User: The target is a DUF2188 domain-containing protein from Dolichocephalovirinae.

Target sequence: MTLTYRTDYTPDDGKTIEVSDPMTREQAMRQAAYLSRTYGTAYAIASDGKRDTGQRVYQDGRFAYQDDKF

Starting minibinder: VSEEERRRQMENVVRGKIKYIAKSLERLREEGNYDGMIEVLENLIETSERQKRRSSNPEFQKMLQDLIDELKATLEIVEKLRDQ

Here is the predicted structure of the unmutated complex.
Amino acid sequence: MTLTYRTDYTPDDGKTIEVSDPMTREQAMRQAAYLSRTYGTAYAIASDGKRDTGQRVYQDGRFAYQDDKF
Amino acid sequence: VSEEERRRQMENVVRGKIKYIAKSLERLREEGNYDGMIEVLENLIETSERQKRRSSNPEFQKMLQDLIDELKATLEIVEKLRDQ
């Protein structure tokens, strides 16, 4: 099963916005780090097509947390 | 990554969420915008529930649930203030 990746970010109104264009794991990570500088928190998210399976979290442009299965 | 370091990372994520929302809520409260405060709280509750569901770490899920519970309690208070 092939994993796909995306970036989600949360503006200051608390509503998460999904960047749904397919991207590589590395692209999702770079975009999340970048967006987190503006929006506080952003996520690189792995999916197997049925559900989200893992995440890597960035805050203020810095790595914050990674699930084991990302 | 040690278990202690991972726990600290998870705590930092939750703390960052609290810091971010607190800034927004303070500004909205100063403006007297209770409807805006409610919207922000409802959004963060939904966002935190989604993060909890996608997490594979039970301890992180519990931290997120504790945050959600606190946000819901705060939401109830703000709703009462609006309705005064």

Expert: The structures and binding outcomes here are all predictions, with no experimental measurements behind them.

User: In the first round, where does the binder's N43S variant stand relative to the starting design?

Expert: Far behind it in predicted binding. Asn43, on the binder's second helix, hydrogen-bonds to the backbone of target Asp13 and rests against Gly14 and Lys15 in the same loop. With serine, the binder cannot be placed reliably on the target. The shorter side chain may fail to reach that backbone. The starting design remains the template for the next mutation.

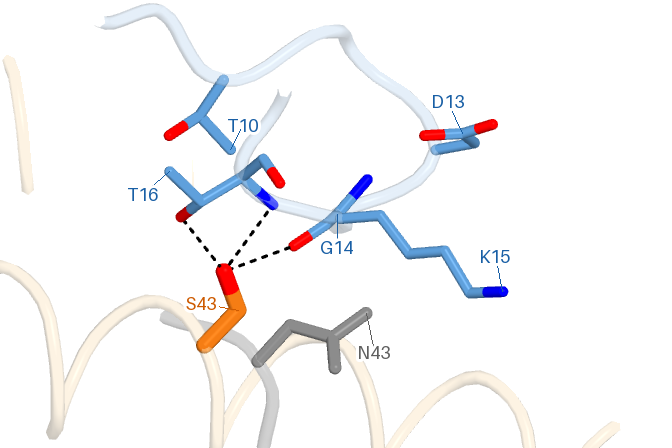
N43S is shown near target Asp13, Gly14 and Lys15, with the old side chain in gray, the new one in orange and target residues in blue. Each close-up shows one of several predicted models, with close polar atoms joined by dashes; some don't hold up in repeat predictions, and the text doesn't count them.

User: Tell me whether R50Y affects how the binder binds the target.

Expert: It seems to: predicted binding weakens sharply. Arg50, on the binder's second helix, forms salt bridges with target Asp8 and Glu18, although it also lies near the target's positive Arg6. Tyrosine has no charge to pair with those acids, which may be why the variant has no dependable bound arrangement. The template keeps Arg50.

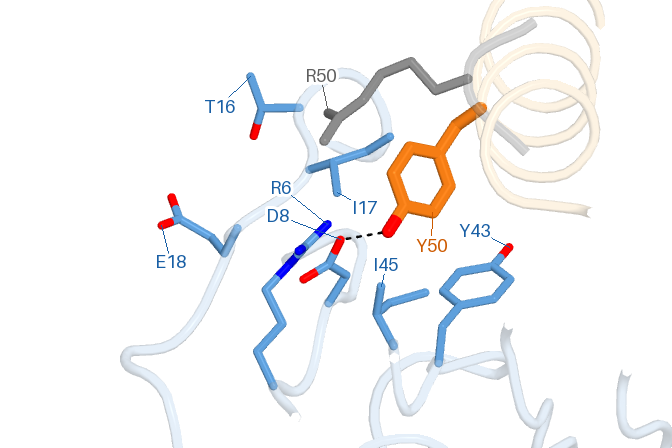
R50Y is shown with target residues including Arg6, Asp8 and Glu18.

User: Report the expected binding outcome of S56D relative to the template.

Expert: Likely much improved. Ser56, in the loop after the binder's second helix, only grazes target Asp67 and Asp68. Aspartate settles against both and against Lys69, hydrogen-bonding to the backbone of Asp68 and Lys69. Binder Ser55 also gains a hydrogen bond to target Asp67, and binder Arg6 gains contact with target Tyr65.

An acid beside other acids would normally be repelled, but a carboxylate is a good acceptor for backbone NH groups, and those bonds appear to outweigh the cost. S56D enters the template.

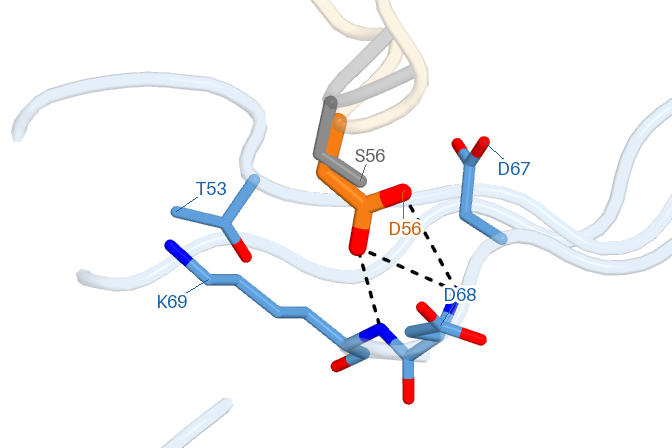
S56D is shown with target Thr53, Asp67, Asp68 and Lys69.

User: How would you characterise the impact of D56T on the bound state?

Expert: The modelled bound state is strongly destabilised. Threonine gives up the aspartate's hold on target Asp67, Asp68 and Lys69 and merely brushes Thr53. The hydrogen bond from binder Ser55 to target Asp67 goes too. Relieving the charge repulsion apparently does not make up for losing the backbone bonds, so Asp56 stays.

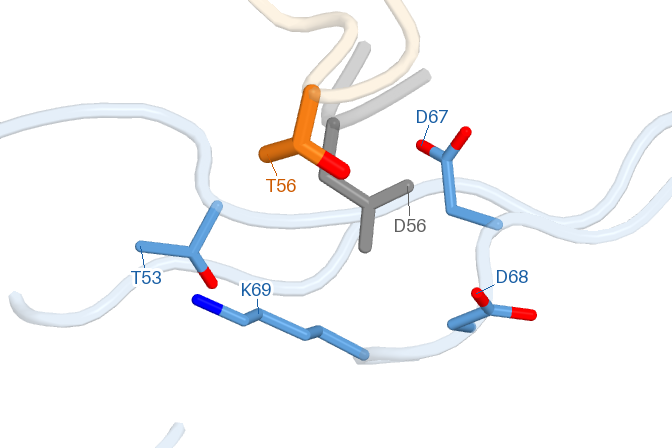
D56T is shown beside target Thr53 and the stretch from Asp67 to Lys69.

User: Does the binder's R6Y variant represent an improvement in binding?

Expert: No, a large predicted regression. Arg6, on the binder's first helix, lies against target Tyr65, hydrogen-bonds to the backbone of Gln66 and forms a salt bridge with Asp68. Tyrosine preserves the Tyr65 and Gln66 contacts but offers Asp68 only a hydrogen bond from a neutral group. That points to the positive charge as the important feature, and the template retains arginine.

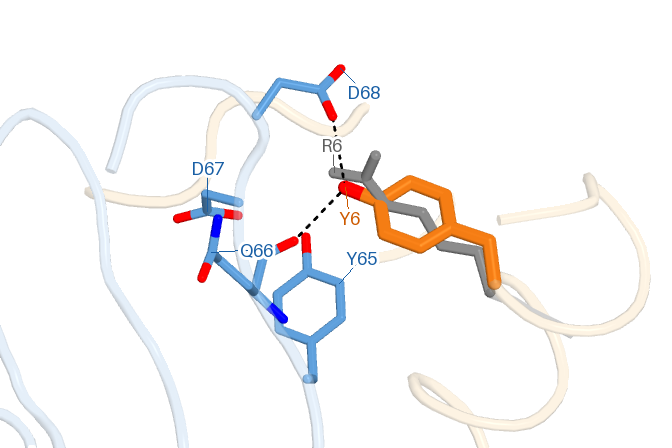
R6Y is shown with target Tyr65, Gln66 and Asp68.

User: Would V40I make the binder better?

Expert: Probably not; it looks worse in the prediction. Val40, on the binder's second helix, sits against target Asp13, and so does isoleucine. The losses are on the binder's first helix, where Tyr20 no longer rests on target Tyr39, nor Ile21 and Ser24 on target Asp12. The extra methyl group may shift how the helices meet the target loop. Val40 is kept.

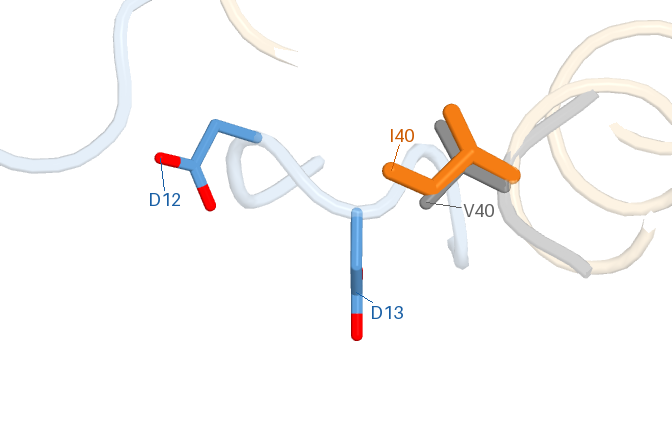
V40I is shown next to target Asp12 and Asp13.

User: Where does the binder's R6K variant stand relative to the template?

Expert: About level with it in predicted binding. Lysine reproduces the arginine's contact with target Tyr65, its hydrogen bond to the Gln66 backbone and its salt bridge with Asp68. Elsewhere, a hydrogen bond appears between the backbones of binder Arg54 and target Gly54. Taken with the tyrosine round, this suggests that position 6 needs a positive charge and that either basic residue can supply it. With no clear gain, the template is unchanged.

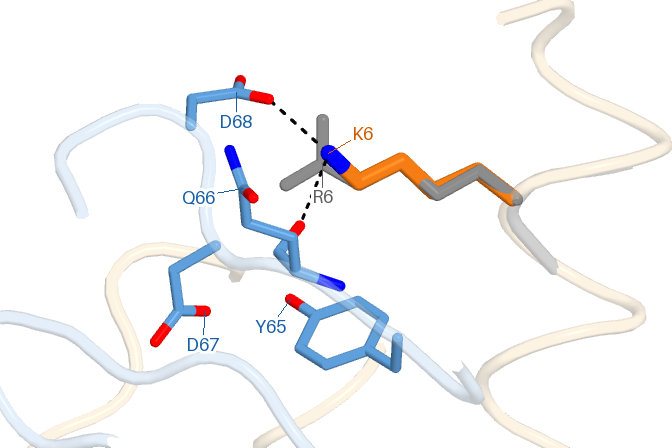
R6K is shown alongside target Tyr65, Gln66 and Asp68.

User: Tell me whether D56G affects binding.

Expert: It seems to: computed binding is far weaker. Glycine removes the side chain that engages the target from Asp67 to Lys69, and no trustworthy bound structure emerges. It may also loosen the binder's loop, but serine, threonine and glycine all fall well short of aspartate, so the missing carboxylate is the simplest shared explanation. Asp56 is retained.

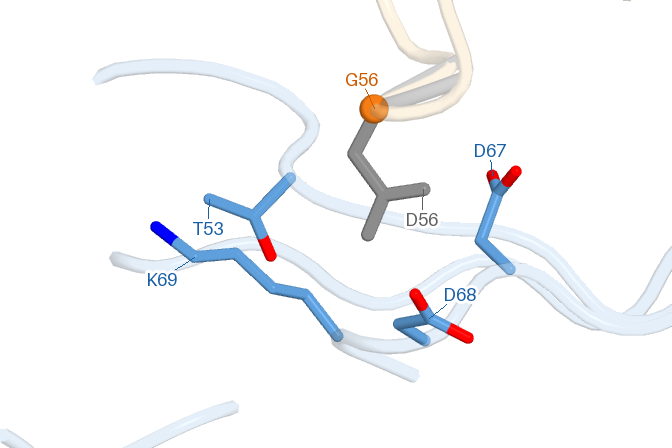
D56G is shown near target Asp67, Asp68 and Lys69.

User: Report the expected outcome of Q9W against the template.

Expert: Likely severely impaired. Gln9, on the binder's first helix, lies against target Ala64 and Tyr65. Tryptophan touches these and Phe63 as well, but binder Arg6 loses its contact with target Tyr65. The bulky ring may crowd its neighbour, though the contacts alone do not explain so large a drop. Gln9 stays.

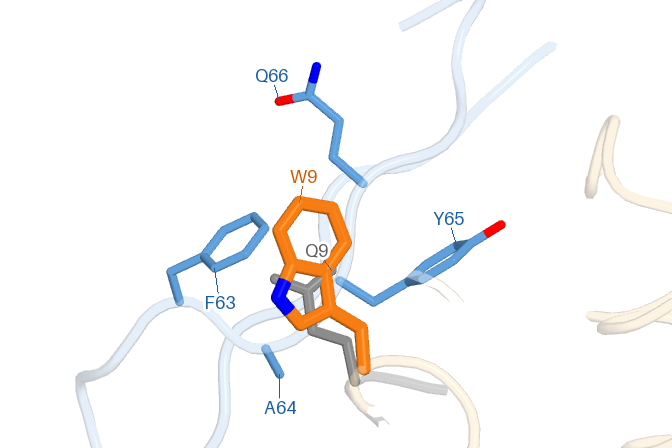
Q9W is shown with target Phe63, Ala64 and Tyr65.

User: How would you characterise the impact of L44F on the bound state?

Expert: The bound state is predicted to be stabilised. Leu44, on the binder's second helix, hardly reaches target Gly14, whereas phenylalanine lies against Thr10, Asp12 and Gly14. Binder Tyr20 gains hydrogen bonds to the backbone of target Thr10 and Asp12, and binder Arg27 gains a salt bridge with Asp12. In exchange, binder Tyr20 loses contact with target Gly40, and binder Ile21 with target Asp12.

The larger, flat ring plausibly fills space that leucine leaves open beside the loop, where glycine exposes the backbone. L44F joins S56D in the template.

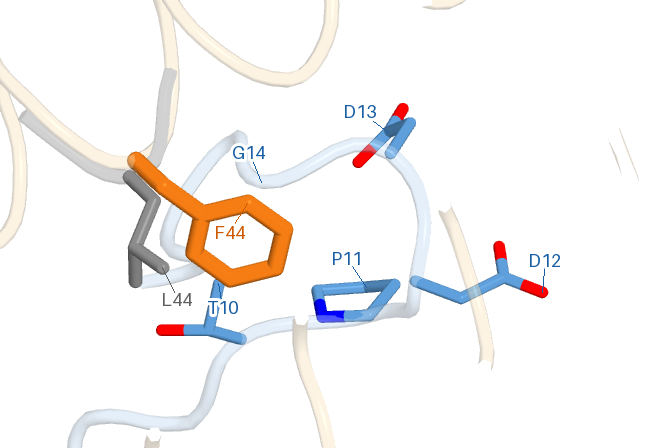
L44F is shown with the target loop from Thr10 to Gly14.

User: Does T47S represent an improvement in binding?

Expert: No; predicted binding is neither better nor worse. Thr47, on the binder's second helix, hydrogen-bonds to target Thr16 and the backbone of Gly14, while serine only skims these residues and Thr10. Binder Tyr20 trades its bond to the backbone of target Thr10 for one to that of Tyr39. Binder Gln51 loses its hydrogen bond to target Tyr43, and binder Arg54 its salt bridge with target Asp8. The contacts do not explain why these losses cost so little. The template keeps Thr47.

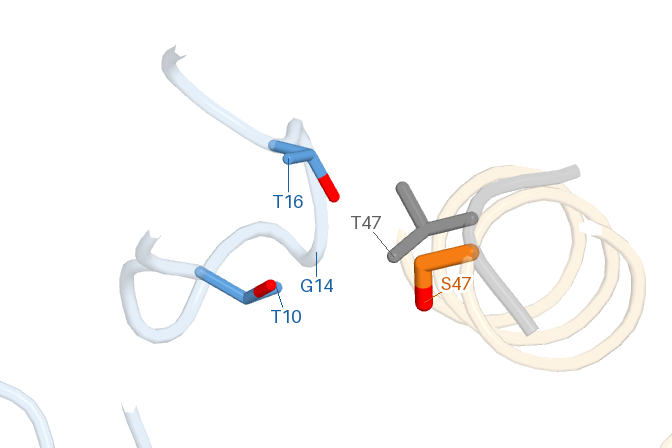
T47S is shown with target Thr10, Gly14 and Thr16.

User: Would Y20K make the binder better?

Expert: Probably, yes; predicted binding improves. Tyr20, on the binder's first helix, leans on target Pro11, Asp12 and Tyr39 and hydrogen-bonds to the backbone of Thr10 and Asp12. Lysine gives up that packing and bonds to the backbone of Thr10 and Tyr39. Binder Arg54 gains contact with target Tyr43, and binder Arg50 is no longer close to the target's like-charged Arg6. Binder Val13 loses its backbone hydrogen bond to target Gln59, and binder Ser24 its packing against target Asp12.

A flexible chain ending in an ammonium group may suit these backbone carbonyls, especially beside an acidic loop, though the shifts elsewhere could also contribute. Y20K is carried forward.

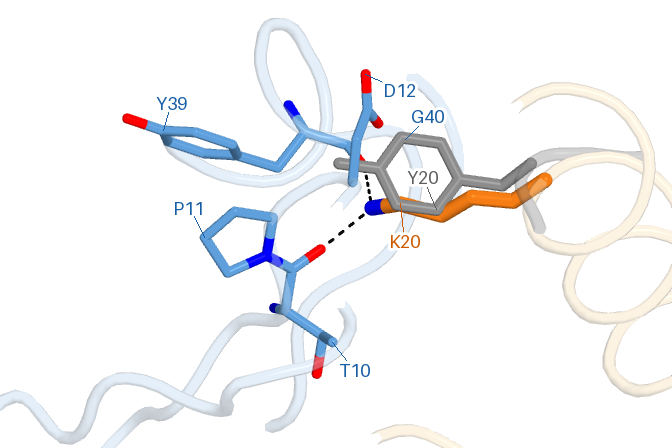
Y20K is shown among target Thr10, Pro11, Asp12 and Tyr39.

User: Where does T47A stand relative to this template?

Expert: Roughly level in computed binding. Alanine cannot make the threonine's hydrogen bonds to target Gly14 and Thr16, and has only glancing contact with them and Thr10. Since serine is tolerated too, those bonds probably add little, perhaps because they merely replace bonds to water. The mutation is not adopted.

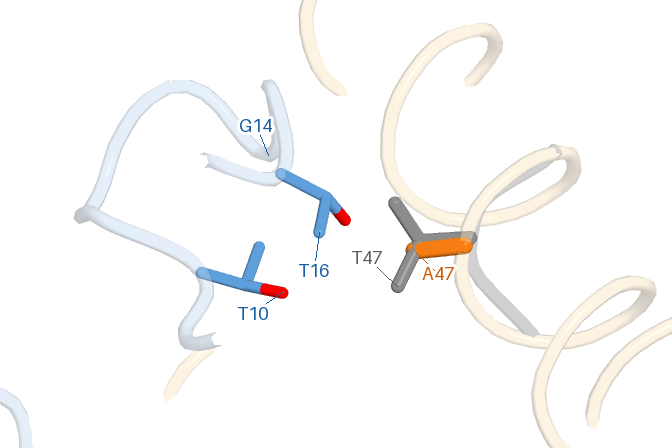
T47A is shown near target Thr10, Gly14 and Thr16.

User: Tell me whether S24V affects binding.

Expert: It seems to: modelled binding weakens. Ser24, on the binder's first helix, hydrogen-bonds to the backbone of target Asp12. Valine has no hydroxyl and only brushes the loop from Asp12 to Gly14. Binder Val40's packing and Asn43's hydrogen bond both move from target Asp13 to Gly14, and Asn43 stops resting against Gly14. The loop appears to sit less favourably, despite a new salt bridge between binder Lys20 and target Asp12. Ser24 stays.

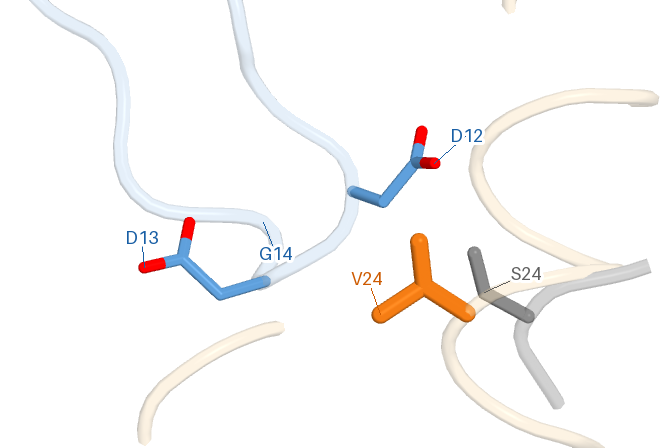
S24V is shown with target Asp12, Asp13 and Gly14.

User: Report the expected outcome of E26K.

Expert: Likely comparable to the template. Position 26 is on the binder's first helix, and neither glutamate nor lysine makes lasting contact with the target. The charge reversal is presumably too far from the interface to matter, and it is not carried forward.

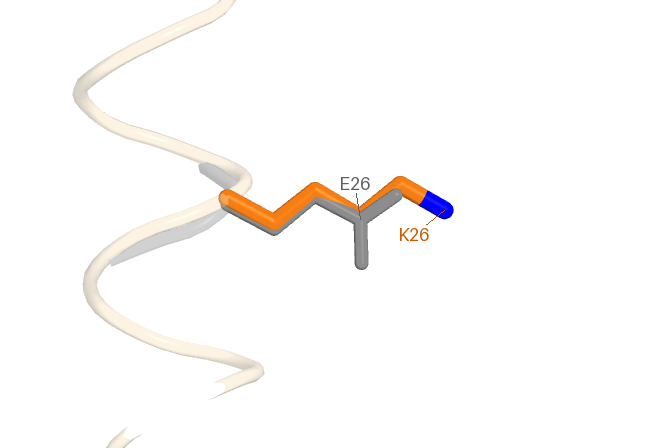
E26K is shown with no target residue close enough to be drawn.

User: How would you characterise the impact of L81A on the bound state?

Expert: The predicted stability is essentially unaltered. Neither leucine nor alanine at this site on the binder's third helix steadily touches the target. Binder Gln9 loses contact with target Ala64, at no evident cost. The template keeps Leu81.

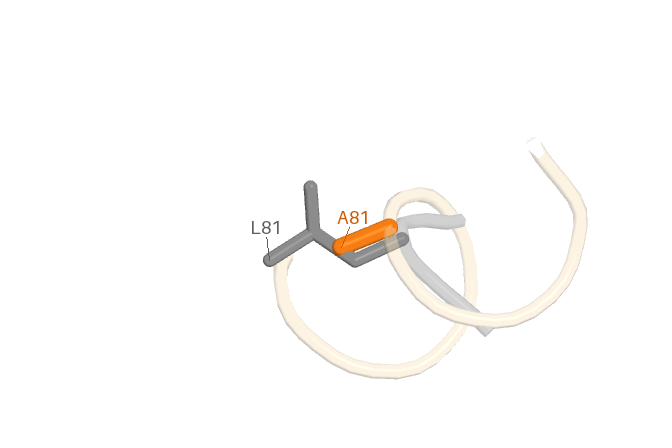
L81A is shown without target residues, as none lies near enough.

User: Which design comes out best, and what does this target want from a binder?

Expert: The best carries S56D, L44F and Y20K. It is predicted to bind far better than the starting design, and its interface is modelled with confidence.

Final sequence: VSEEERRRQMENVVRGKIKKIAKSLERLREEGNYDGMIEVLENFIETSERQKRRSDNPEFQKMLQDLIDELKATLEIVEKLRDQ

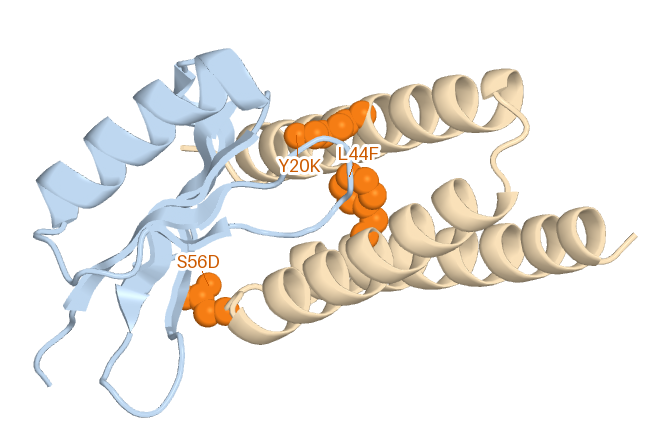
The whole final complex is shown with the target in pale blue, the binder in pale orange and the side chains that differ from the start as orange spheres.

The predictions favor side chains that meet the backbone of the target's loops. Around the target loop from Thr10 to Thr16, that means lysine at binder position 20, a small hydroxyl-bearing residue at 24, asparagine at 43 and an aromatic ring at 44, with a compact valine at 40. At the target's other patch, from Tyr65 to Lys69, they favor a positive charge at binder position 6 and aspartate at 56, despite the nearby acids.

Binder Met10, Val13, Gln51, Arg54 and Phe60 cover the target's strands, but no round probes their preferences. Binder positions 26, 47 and 81 tolerate the mutations tried.

The predictions argue against added bulk at binder positions 9 and 40, valine at 24, serine at 43, and the neutral residues tried at 6 and 56. Tyrosine at 50 also fares badly in the starting design, although Arg50 is not among the final interface contacts.